Redesigning an antibody against gliding motility protein GldC

The starting design was an antibody Fv that sat against a mostly helical face of gliding motility protein GldC.

Target sequence: MPMKNSEIKLNVGLDENNVPEKITWYAEDSSDKPAEAKGVMLTLWDKKENNTLRIDLWTKEMTVEEMRFFCCQTMLTLSDTFLRATGDAENASVLKEFAANFAKKLSVLK

Starting design: VH: QVQLQQSGPRLVRPSQTLSLTCAISGDSISKSGSIWSWIRQSPSRGLEWLGRTLYSRGFYNKYAVSVESRITVNPDTSRNQFTLQLNSVTPEDTALYYCARIKETILYSQYFDYWGQGTLVTVSS VL: QSALTQPASVSGSPGQSITISCTGTSSDGRIIGRVHWYQQHPDKAPKVLLYETSKRASGVSSRFSGSKSGNTASLTISGLQAEDQADYHCQSLDFDFKPVFGGGTKLTVL

Predicted complex (target, then binder):
């Protein structure tokens, strides 16, 4: 099968102290023009390092409440990815239940 | 060209089980990452997603909270189809039922790109 | 329950532009992200019209456009035609990434 390409771009605007001030993103299959984000959590399994690398960024506009919400939803999607990639339903359920309970504890949903 | 063809009874008695089948042509129910869903429509509630089955190393189900105690979505790979089973129906389950394929984007966004023709199911004594 | 809110009906004359809104009901409990739109003619199944807020499905006229500002997505139909008379539904995901639909909008072409 011929390979298909799909482009994802992130651009990070920094202030004079190299702190993220503006993040714009574009995903070819999901966007018609660049959009703004307040936070990014990007995790890579580096093929050469055979290890997990992370890029975590958030702008000065990101509130604590937004970060709580963002973290909780990230854990929910992580549990789903774990299930799909491994087939390990029992442990995926543990992760999902933790994420749901954590969201409740933090009062992310009112 | 993907087509979803529905079948099943159009009249169901209260307390019985509603059962509908969706046959898929032009695609495979066991294609990695594919997602197959049931939706219903009534004048009082509009469109309402009910549940789906997802294939990734196996079939995994997710259901709407409103029906999760009564619903099962069953894939059948040998017939390339999936069924809706809704137990203990009441007249409030009277609706036009659709099957649909979910297209998932790399941003975890989901929309329904192919729909079955619809089956009006009446729950009445 | 945090559903997507649409007006029950909208009307316009041929040649006019109309806009149908889709608003999240709670910013604390639901985040309206990417919104998808479906057109449904009488006695027909819904058909995807726009996806990812603004991208047109294959074969959809450029008279249909979509946008989002804050917690409100909008479907705009320019150059209104008689065959545009239909029900229009918006759809997104809830916090648990489960599909949720708006209540639907009946468009009448006068």
């Amino acid at each position: 099968m011929p390979m298909k390409n799909s482009e994802i771009k992130l651009n990070v605007g920094l202030d004079e102290n190299n702190v993220p001030e503006k993040i714009t993103w574009y995903a070819e299959d999901s966007s018609d023009k660049p959009a703004e984000a307040k936070g990014v959590m990007l995790t890579l399994w580096d093929k050469k390092e055979n290890n997990t690398l992370r890029i975590d960024l958030w702008t000065k506009e990101m509130t604590v409440e937004e970060m709580r919400f963002f973290c909780c939803q990230t854990m929910l999607t992580l549990s789903d990815t774990f299930l799909r990639a491994t087939g390990d339903a029992e442990n995926a359920s543990v992760l999902k239940e933790f994420a749901a309970n954590f969201a409740k504890k933090l009062s992310v949903l009112k | 060209q993907v087509q979803l063809q529905q079948s099943g009874p159009r009249l169901v008695r209260p307390s019985q089980t509603l059962s509908l089948t969706c046959a898929i042509s032009g695609d495979s129910i066991s294609k990695s990452g594919s997602i197959w869903s049931w939706i219903r429509q009534s004048p009082s509630r509009g469109l309402e997603w009910l549940g789906r089955t997802l294939y990734s190393r196996g079939f995994y189900n997710k259901y709407a909270v409103s029906v999760e105690s009564r619903i099962t979505v069953n894939p059948d790979t040998s017939r390339n189809q999936f069924t809706l089973q809704l137990n203990s129906v009441t007249p409030e389950d009277t609706a036009l039922y659709y099957c649909a394929r979910i297209k998932e984007t790399i941003l975890y966004s989901q929309y329904f790109d192919y729909w079955g023709q619809g089956t009006l199911v009446t729950v009445s004594s | 329950q945090s559903a997507l809110t649409q007006p029950a009906s909208v009307s316009g004359s041929p040649g006019q532009s109309i806009t149908i809104s889709c608003t999240g009901t709670s910013s604390d409990g639901r985040i309206i992200g990417r919104v998808h739109w479906y057109q449904q003619h009488p006695d027909k199944a819904p058909k995807v019209l726009l996806y990812e807020t603004s991208k047109r499905a294959s074969g959809v006229s450029s008279r249909f456009s979509g946008s989002k500002s804050g917690n409100t997505a909008s479907l705009t139909i320019s150059g209104l035609q008689a065959e545009d008379q239909a029900d229009y539904h918006c759809q997104s995901l809830d916090f648990d990434f489960k599909p949720v639909f708006g209540g639907g909008t009946k468009l009448t072409v006068l």

All structures were predicted, and each outcome came from comparing modelled interfaces, not from measurement. Numbering runs sequentially along each chain, and binder residues are marked heavy or light.

Heavy CDR-H2 lay over target Leu83, Arg84 and Ala85. In CDR-H3, heavy Glu104 formed a salt bridge with target Arg84, and heavy Leu107 reached target Trp25 and Ser30. In CDR-L3, light Phe95 nestled among target residues including Phe69, Leu76 and Leu109, with light Phe97 alongside.

The first mutant, bearing heavy arginine 57 to glutamine, heavy leucine 107 to tryptophan and light tyrosine 51 to proline, was predicted to stick far worse than the start. Heavy Arg57 had hydrogen-bonded to the backbone of target Ala85, and heavy Leu107 had rested on target Trp25, while light Tyr51 in the framework had made no lasting contact. The mutant could not be placed reliably, leaving the cause unclear.

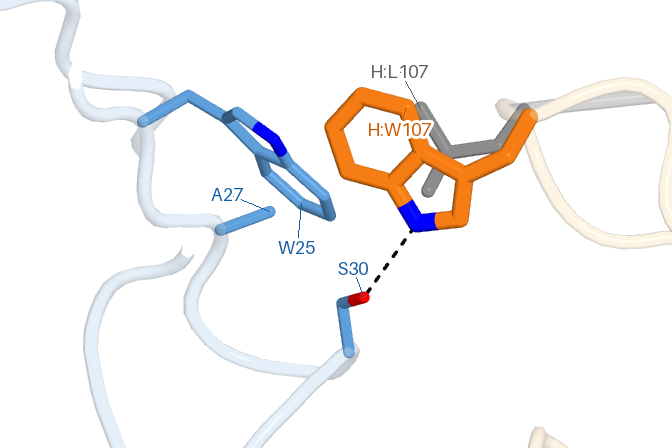
Heavy leucine 107 to tryptophan, with the old side chain gray, the new one orange, and target Trp25, Ala27 and Ser30 blue. The close-ups each come from a single predicted structure, whose polar contacts are dashed; the description keeps to bonds found in a majority of the models.

With light aspartate 96 to methionine applied to the start, predicted binding was enhanced. The CDR-L3 aspartate had only grazed target Leu76, whereas methionine packed against both Leu76 and Ala100. A flexible, nonpolar side chain probably suited this greasy patch better than a charge that prefers water. Elsewhere, heavy Tyr108 switched its hydrogen bond from target Thr81 to Asp80. This mutant became the running best.

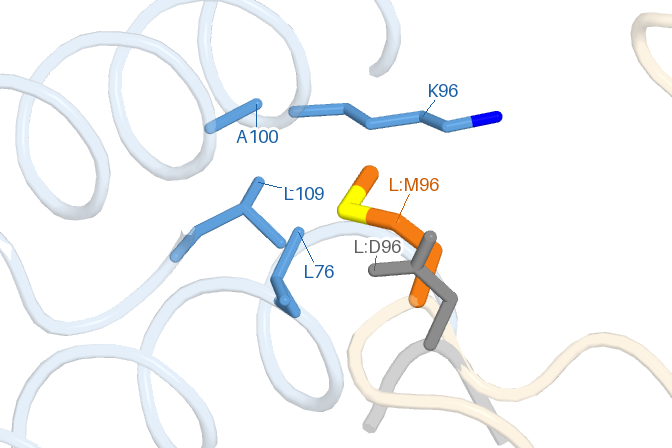
Light aspartate 96 to methionine, with target Leu76, Lys96, Ala100 and Leu109.

Consider heavy arginine 57 to lysine, heavy phenylalanine 112 to leucine and light isoleucine 31 to valine, which together left modelled binding about the same. Lysine preserved the positive charge and the contacts with target Ala85. Heavy position 112 in CDR-H3 stayed out of the interface, and light position 31 in CDR-L1 lost only a faint touch on target Phe69. These conservative replacements were not kept.

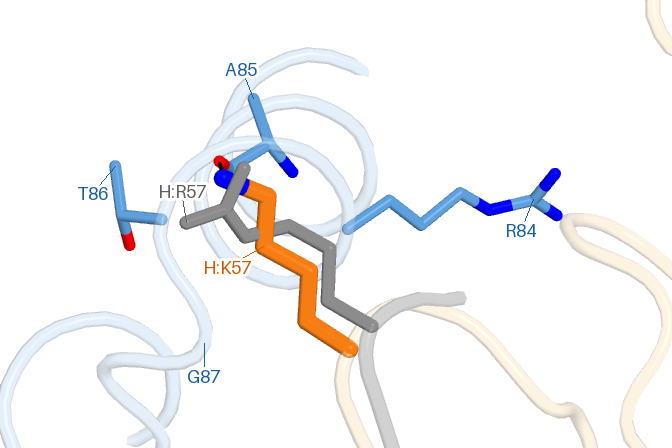
Heavy arginine 57 to lysine, with target Arg84 through Gly87.

With heavy glutamate 104 to glutamine, heavy tyrosine 108 to serine and light phenylalanine 97 to glycine, the predicted hold loosened greatly. The replacements removed the charge paired with target Arg84 and two rings that had covered target Thr77. Any of these losses might have mattered, but no dependable bound arrangement emerged.

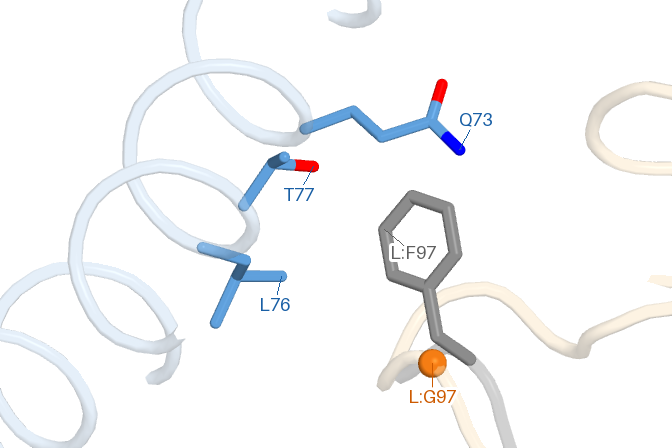
Light phenylalanine 97 to glycine, with target Gln73, Leu76 and Thr77.

The mutant bearing heavy leucine 54 to tyrosine, heavy glutamate 104 to glutamine, light aspartate 28 to phenylalanine and light phenylalanine 97 to glutamine was expected to stick far worse than the running best. Both heavy residues had engaged target Arg84, light Asp28 in CDR-L1 had brushed the target's C-terminus, and light Phe97 had covered target Gln73, Leu76 and Thr77. The new placement was too uncertain to interpret.

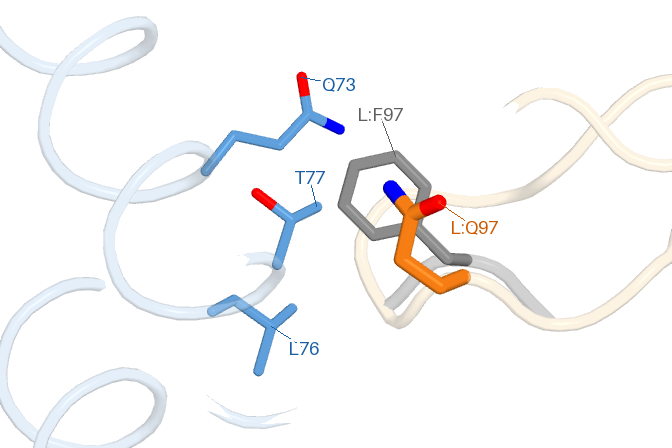
Light phenylalanine 97 to glutamine, with target Gln73, Leu76 and Thr77.

With heavy glycine 33 to asparagine, heavy arginine 57 to lysine and light serine 27 to tryptophan applied, computed binding improved. In CDR-L1, serine had scarcely reached target Lys110. Tryptophan spread across target Phe69, Val108, Leu109 and Lys110 and hydrogen-bonded to the Val108 backbone. Heavy Asn33 in CDR-H1 grazed target Arg84, while heavy Lys57 lay against target Ala85 and Gly87 without the earlier hydrogen bond. Covering nonpolar surface with a large ring plausibly helped, though it was not tested alone. All three replacements were carried forward.

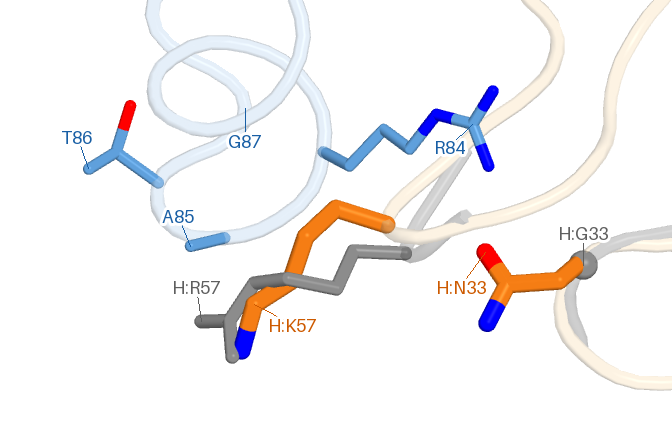
Heavy arginine 57 to lysine and heavy glycine 33 to asparagine, with target Arg84 through Gly87.

Consider next heavy serine 56 to lysine, heavy tyrosine 60 to phenylalanine and heavy tyrosine 108 to tryptophan, which greatly worsened predicted binding. Both new rings still packed against the target, but heavy position 56 lost its hydrogen bond to the backbone of target Arg84, and heavy position 108 lost its bond to target Asp80. Extra packing apparently did not compensate.

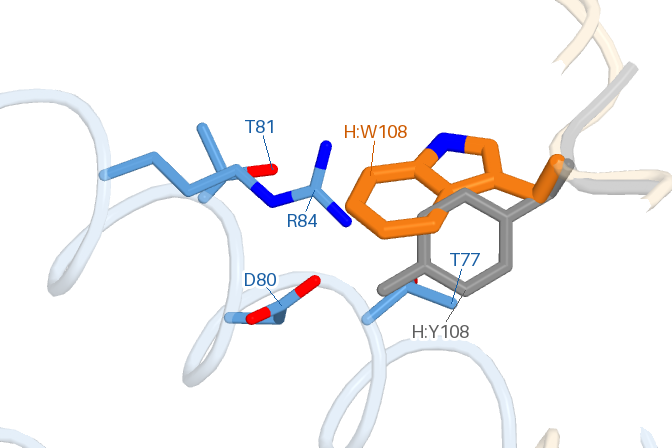
Heavy tyrosine 108 to tryptophan, with target Thr77, Asp80, Thr81 and Arg84.

With heavy asparagine 33 to tyrosine, heavy tyrosine 108 to methionine and light isoleucine 32 to arginine, the modelled hold loosened sharply. Methionine still met target Thr77 but had no hydroxyl to offer target Asp80. Light Arg32 in CDR-L1 kept the contact with target Phe69 while bringing a charge to that nonpolar spot, and heavy Tyr33 found no steady partner. Either the missing bond or the added charge could have contributed.

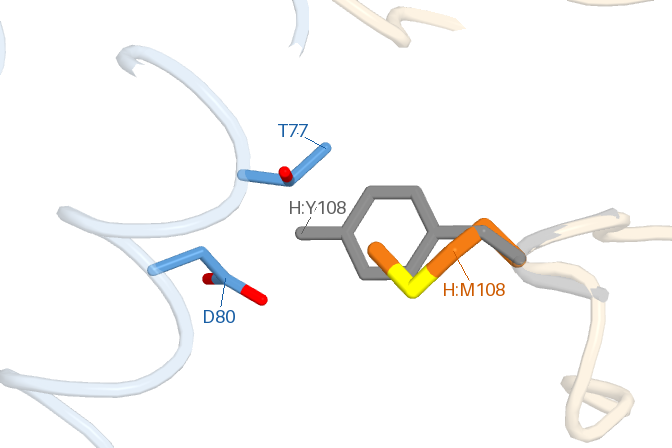
Heavy tyrosine 108 to methionine, with target Thr77 and Asp80.

The mutant bearing heavy lysine 57 to asparagine, heavy isoleucine 102 to aspartate, light tryptophan 27 to serine and light methionine 96 to aspartate was predicted to stick far worse than the running best. The two light reversions gave up the packing gained earlier, and heavy Asn57 merely skimmed target Ala85 and Gly87. Heavy position 102 in CDR-H3 had no steady contact in either form, so any effect there was probably indirect.

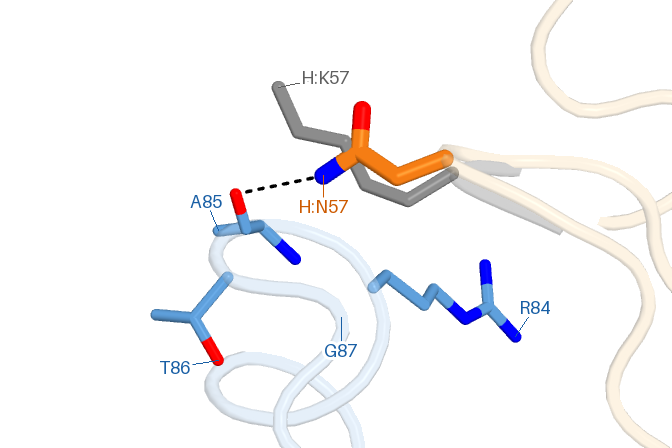
Heavy lysine 57 to asparagine, with target Arg84 through Gly87.

With heavy serine 32 to lysine, heavy leucine 107 to isoleucine, heavy serine 109 to glutamate and heavy glutamine 110 to phenylalanine applied, expected binding was enhanced. Heavy Ile107 kept target Trp25 but let go of Ser30, and nearby heavy Phe110 brushed target Arg84. Neither heavy Lys32 in CDR-H1 nor heavy Glu109 engaged the target. The contacts did not explain the gain. This mutant became the running best.

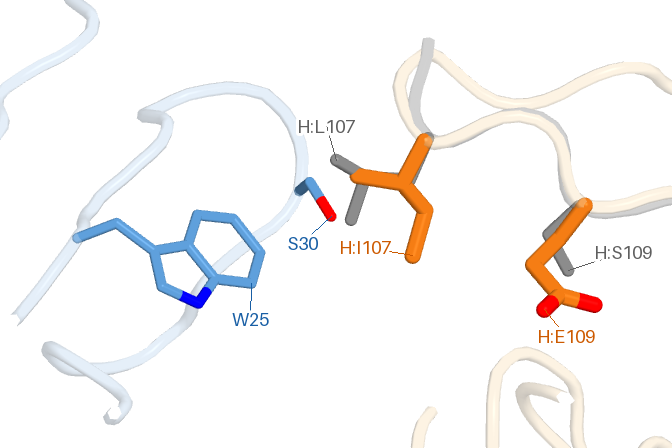
Heavy leucine 107 to isoleucine and heavy serine 109 to glutamate, with target Trp25 and Ser30.

Consider heavy leucine 54 to glycine, heavy serine 56 to arginine, heavy tyrosine 60 to histidine and light arginine 34 to phenylalanine, which made computed binding much worse. Heavy Arg56 gained a salt bridge with target Asp80, but lost the backbone hydrogen bond and sat near the like charge of target Arg84. Glycine removed packing on that same arginine. Heavy His60 kept target Leu83, and light Phe34 in CDR-L1 lost a faint touch on target Trp25. The new salt bridge seemingly could not offset these changes.

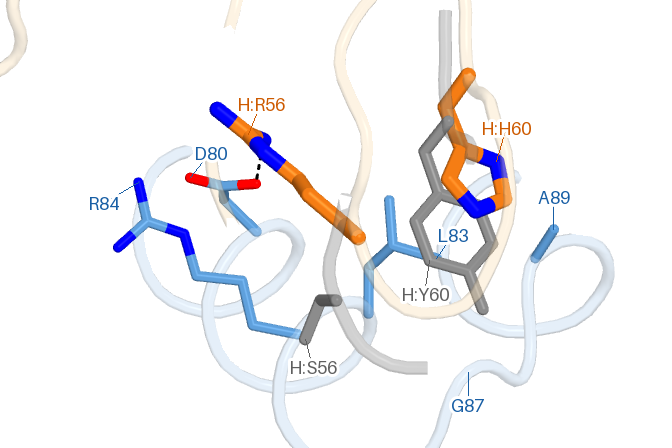
Heavy serine 56 to arginine and heavy tyrosine 60 to histidine, with target Asp80, Leu83 and Arg84.

With heavy serine 56 to lysine alone, the predicted hold loosened greatly. Lysine still lay against target Arg84, but the backbone hydrogen bond vanished, and neighbouring heavy Lys57 came away from target Ala85 and Gly87. The site probably needed a small hydrogen-bonding side chain, consistent with both earlier mutants that put a long, positive one there.

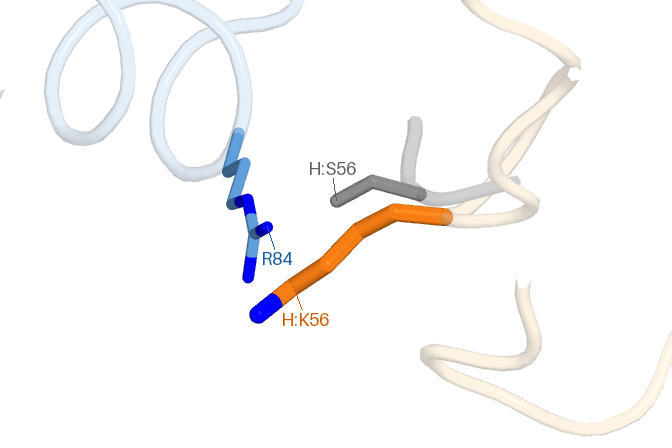
Heavy serine 56 to lysine, with target Arg84.

The mutant bearing heavy lysine 57 to tyrosine, heavy glutamate 104 to glutamine, light tryptophan 27 to valine and light isoleucine 32 to methionine was modelled as sticking far worse than the running best. The salt bridge to target Arg84 became a hydrogen bond, and valine lost the tryptophan's contact with target Lys110. Methionine retained target Phe69, and tyrosine gained a bond to the backbone of target Ala85, but the losses presumably weighed more.

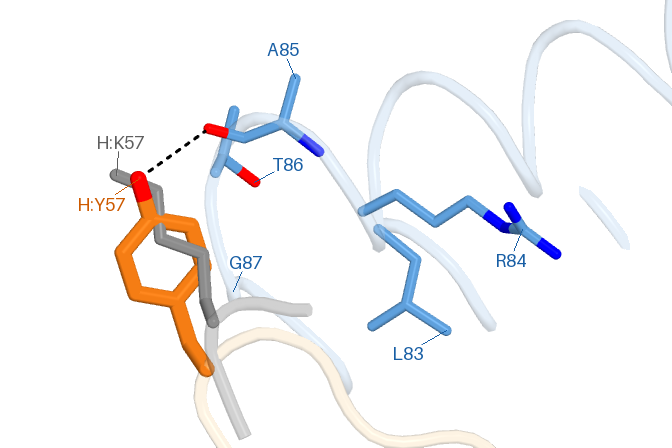
Heavy lysine 57 to tyrosine, with target Leu83 through Gly87.

With light phenylalanine 97 to glycine applied alone, predicted binding was reduced. The ring's contacts with target Gln73, Leu76 and Thr77 disappeared, and a new hydrogen bond from heavy Asn33 to target Arg84 did not make up the difference. Glycine likely left that helical surface uncovered and the loop more flexible.

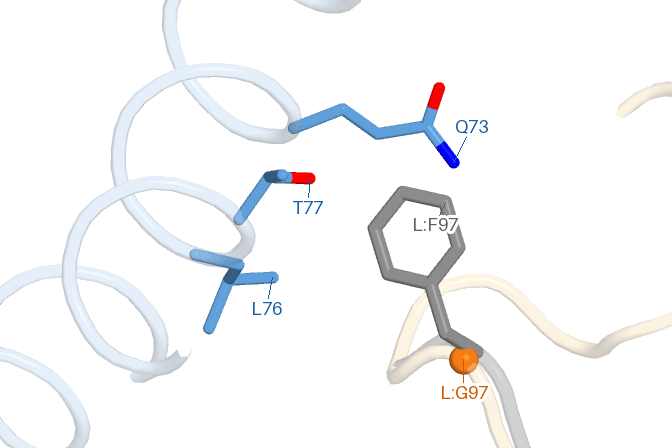
Light phenylalanine 97 to glycine, with target Gln73, Leu76 and Thr77.

Consider heavy asparagine 33 to leucine, heavy lysine 57 to threonine, heavy glutamate 104 to tyrosine and light phenylalanine 95 to proline, which severely weakened predicted binding. The heavy residues had sat around target Arg84 and Ala85, while light Phe95 had filled a largely nonpolar site and bonded through its backbone to target Gln73. Proline lacks both an aromatic ring and a backbone NH, but without a trustworthy placement no single cause could be assigned.

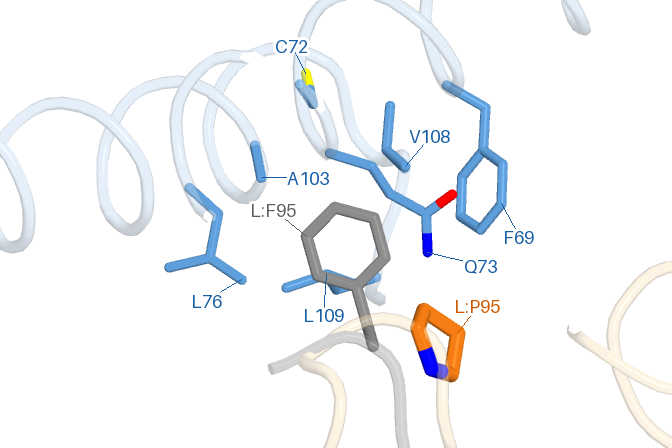
Light phenylalanine 95 to proline, with target Phe69, Gln73, Leu76 and Leu109.

The overall best was the tenth mutant, which had a confidently modelled interface and was predicted to bind far better than the start. It carried heavy Lys32, Asn33, Lys57, Ile107, Glu109 and Phe110, with light Trp27 and Met96.

Final design: VH: QVQLQQSGPRLVRPSQTLSLTCAISGDSISKKNSIWSWIRQSPSRGLEWLGRTLYSKGFYNKYAVSVESRITVNPDTSRNQFTLQLNSVTPEDTALYYCARIKETIIYEFYFDYWGQGTLVTVSS VL: QSALTQPASVSGSPGQSITISCTGTSWDGRIIGRVHWYQQHPDKAPKVLLYETSKRASGVSSRFSGSKSGNTASLTISGLQAEDQADYHCQSLDFMFKPVFGGGTKLTVL

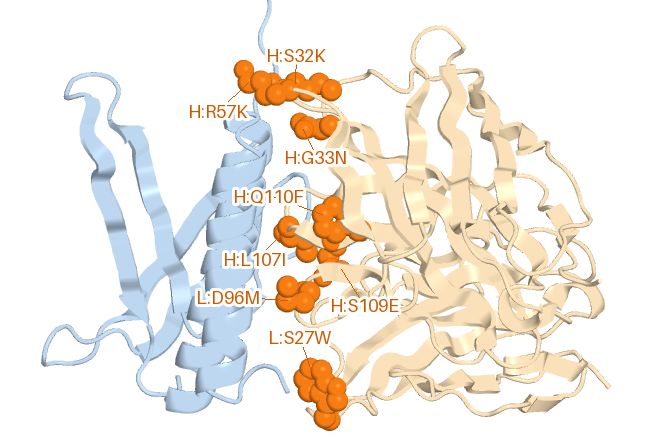
The whole final complex, with the target pale blue, the binder pale orange and the side chains that differ from the start as orange spheres.

For this target, the predictions favor large nonpolar side chains in CDR-L3, where light Phe95, Met96 and Phe97 covered the surface around target Leu76. Single replacements supported the latter two. Light Trp27 also appears useful, although it only ever changed alongside other residues and ended up packing against just target Lys110.

Around target Arg84, the predictions favor small, hydrogen-bonding heavy Ser56. On the weaker evidence of combined replacements, they also favor nonpolar heavy Leu54, negatively charged heavy Glu104, and heavy Tyr108 for its bond to target Asp80. Heavy position 57 accepted either arginine or lysine. The choices to avoid are a long positive side chain at heavy 56, aspartate at light 96, glycine at light 97 and, probably, removal of the charge at heavy 104.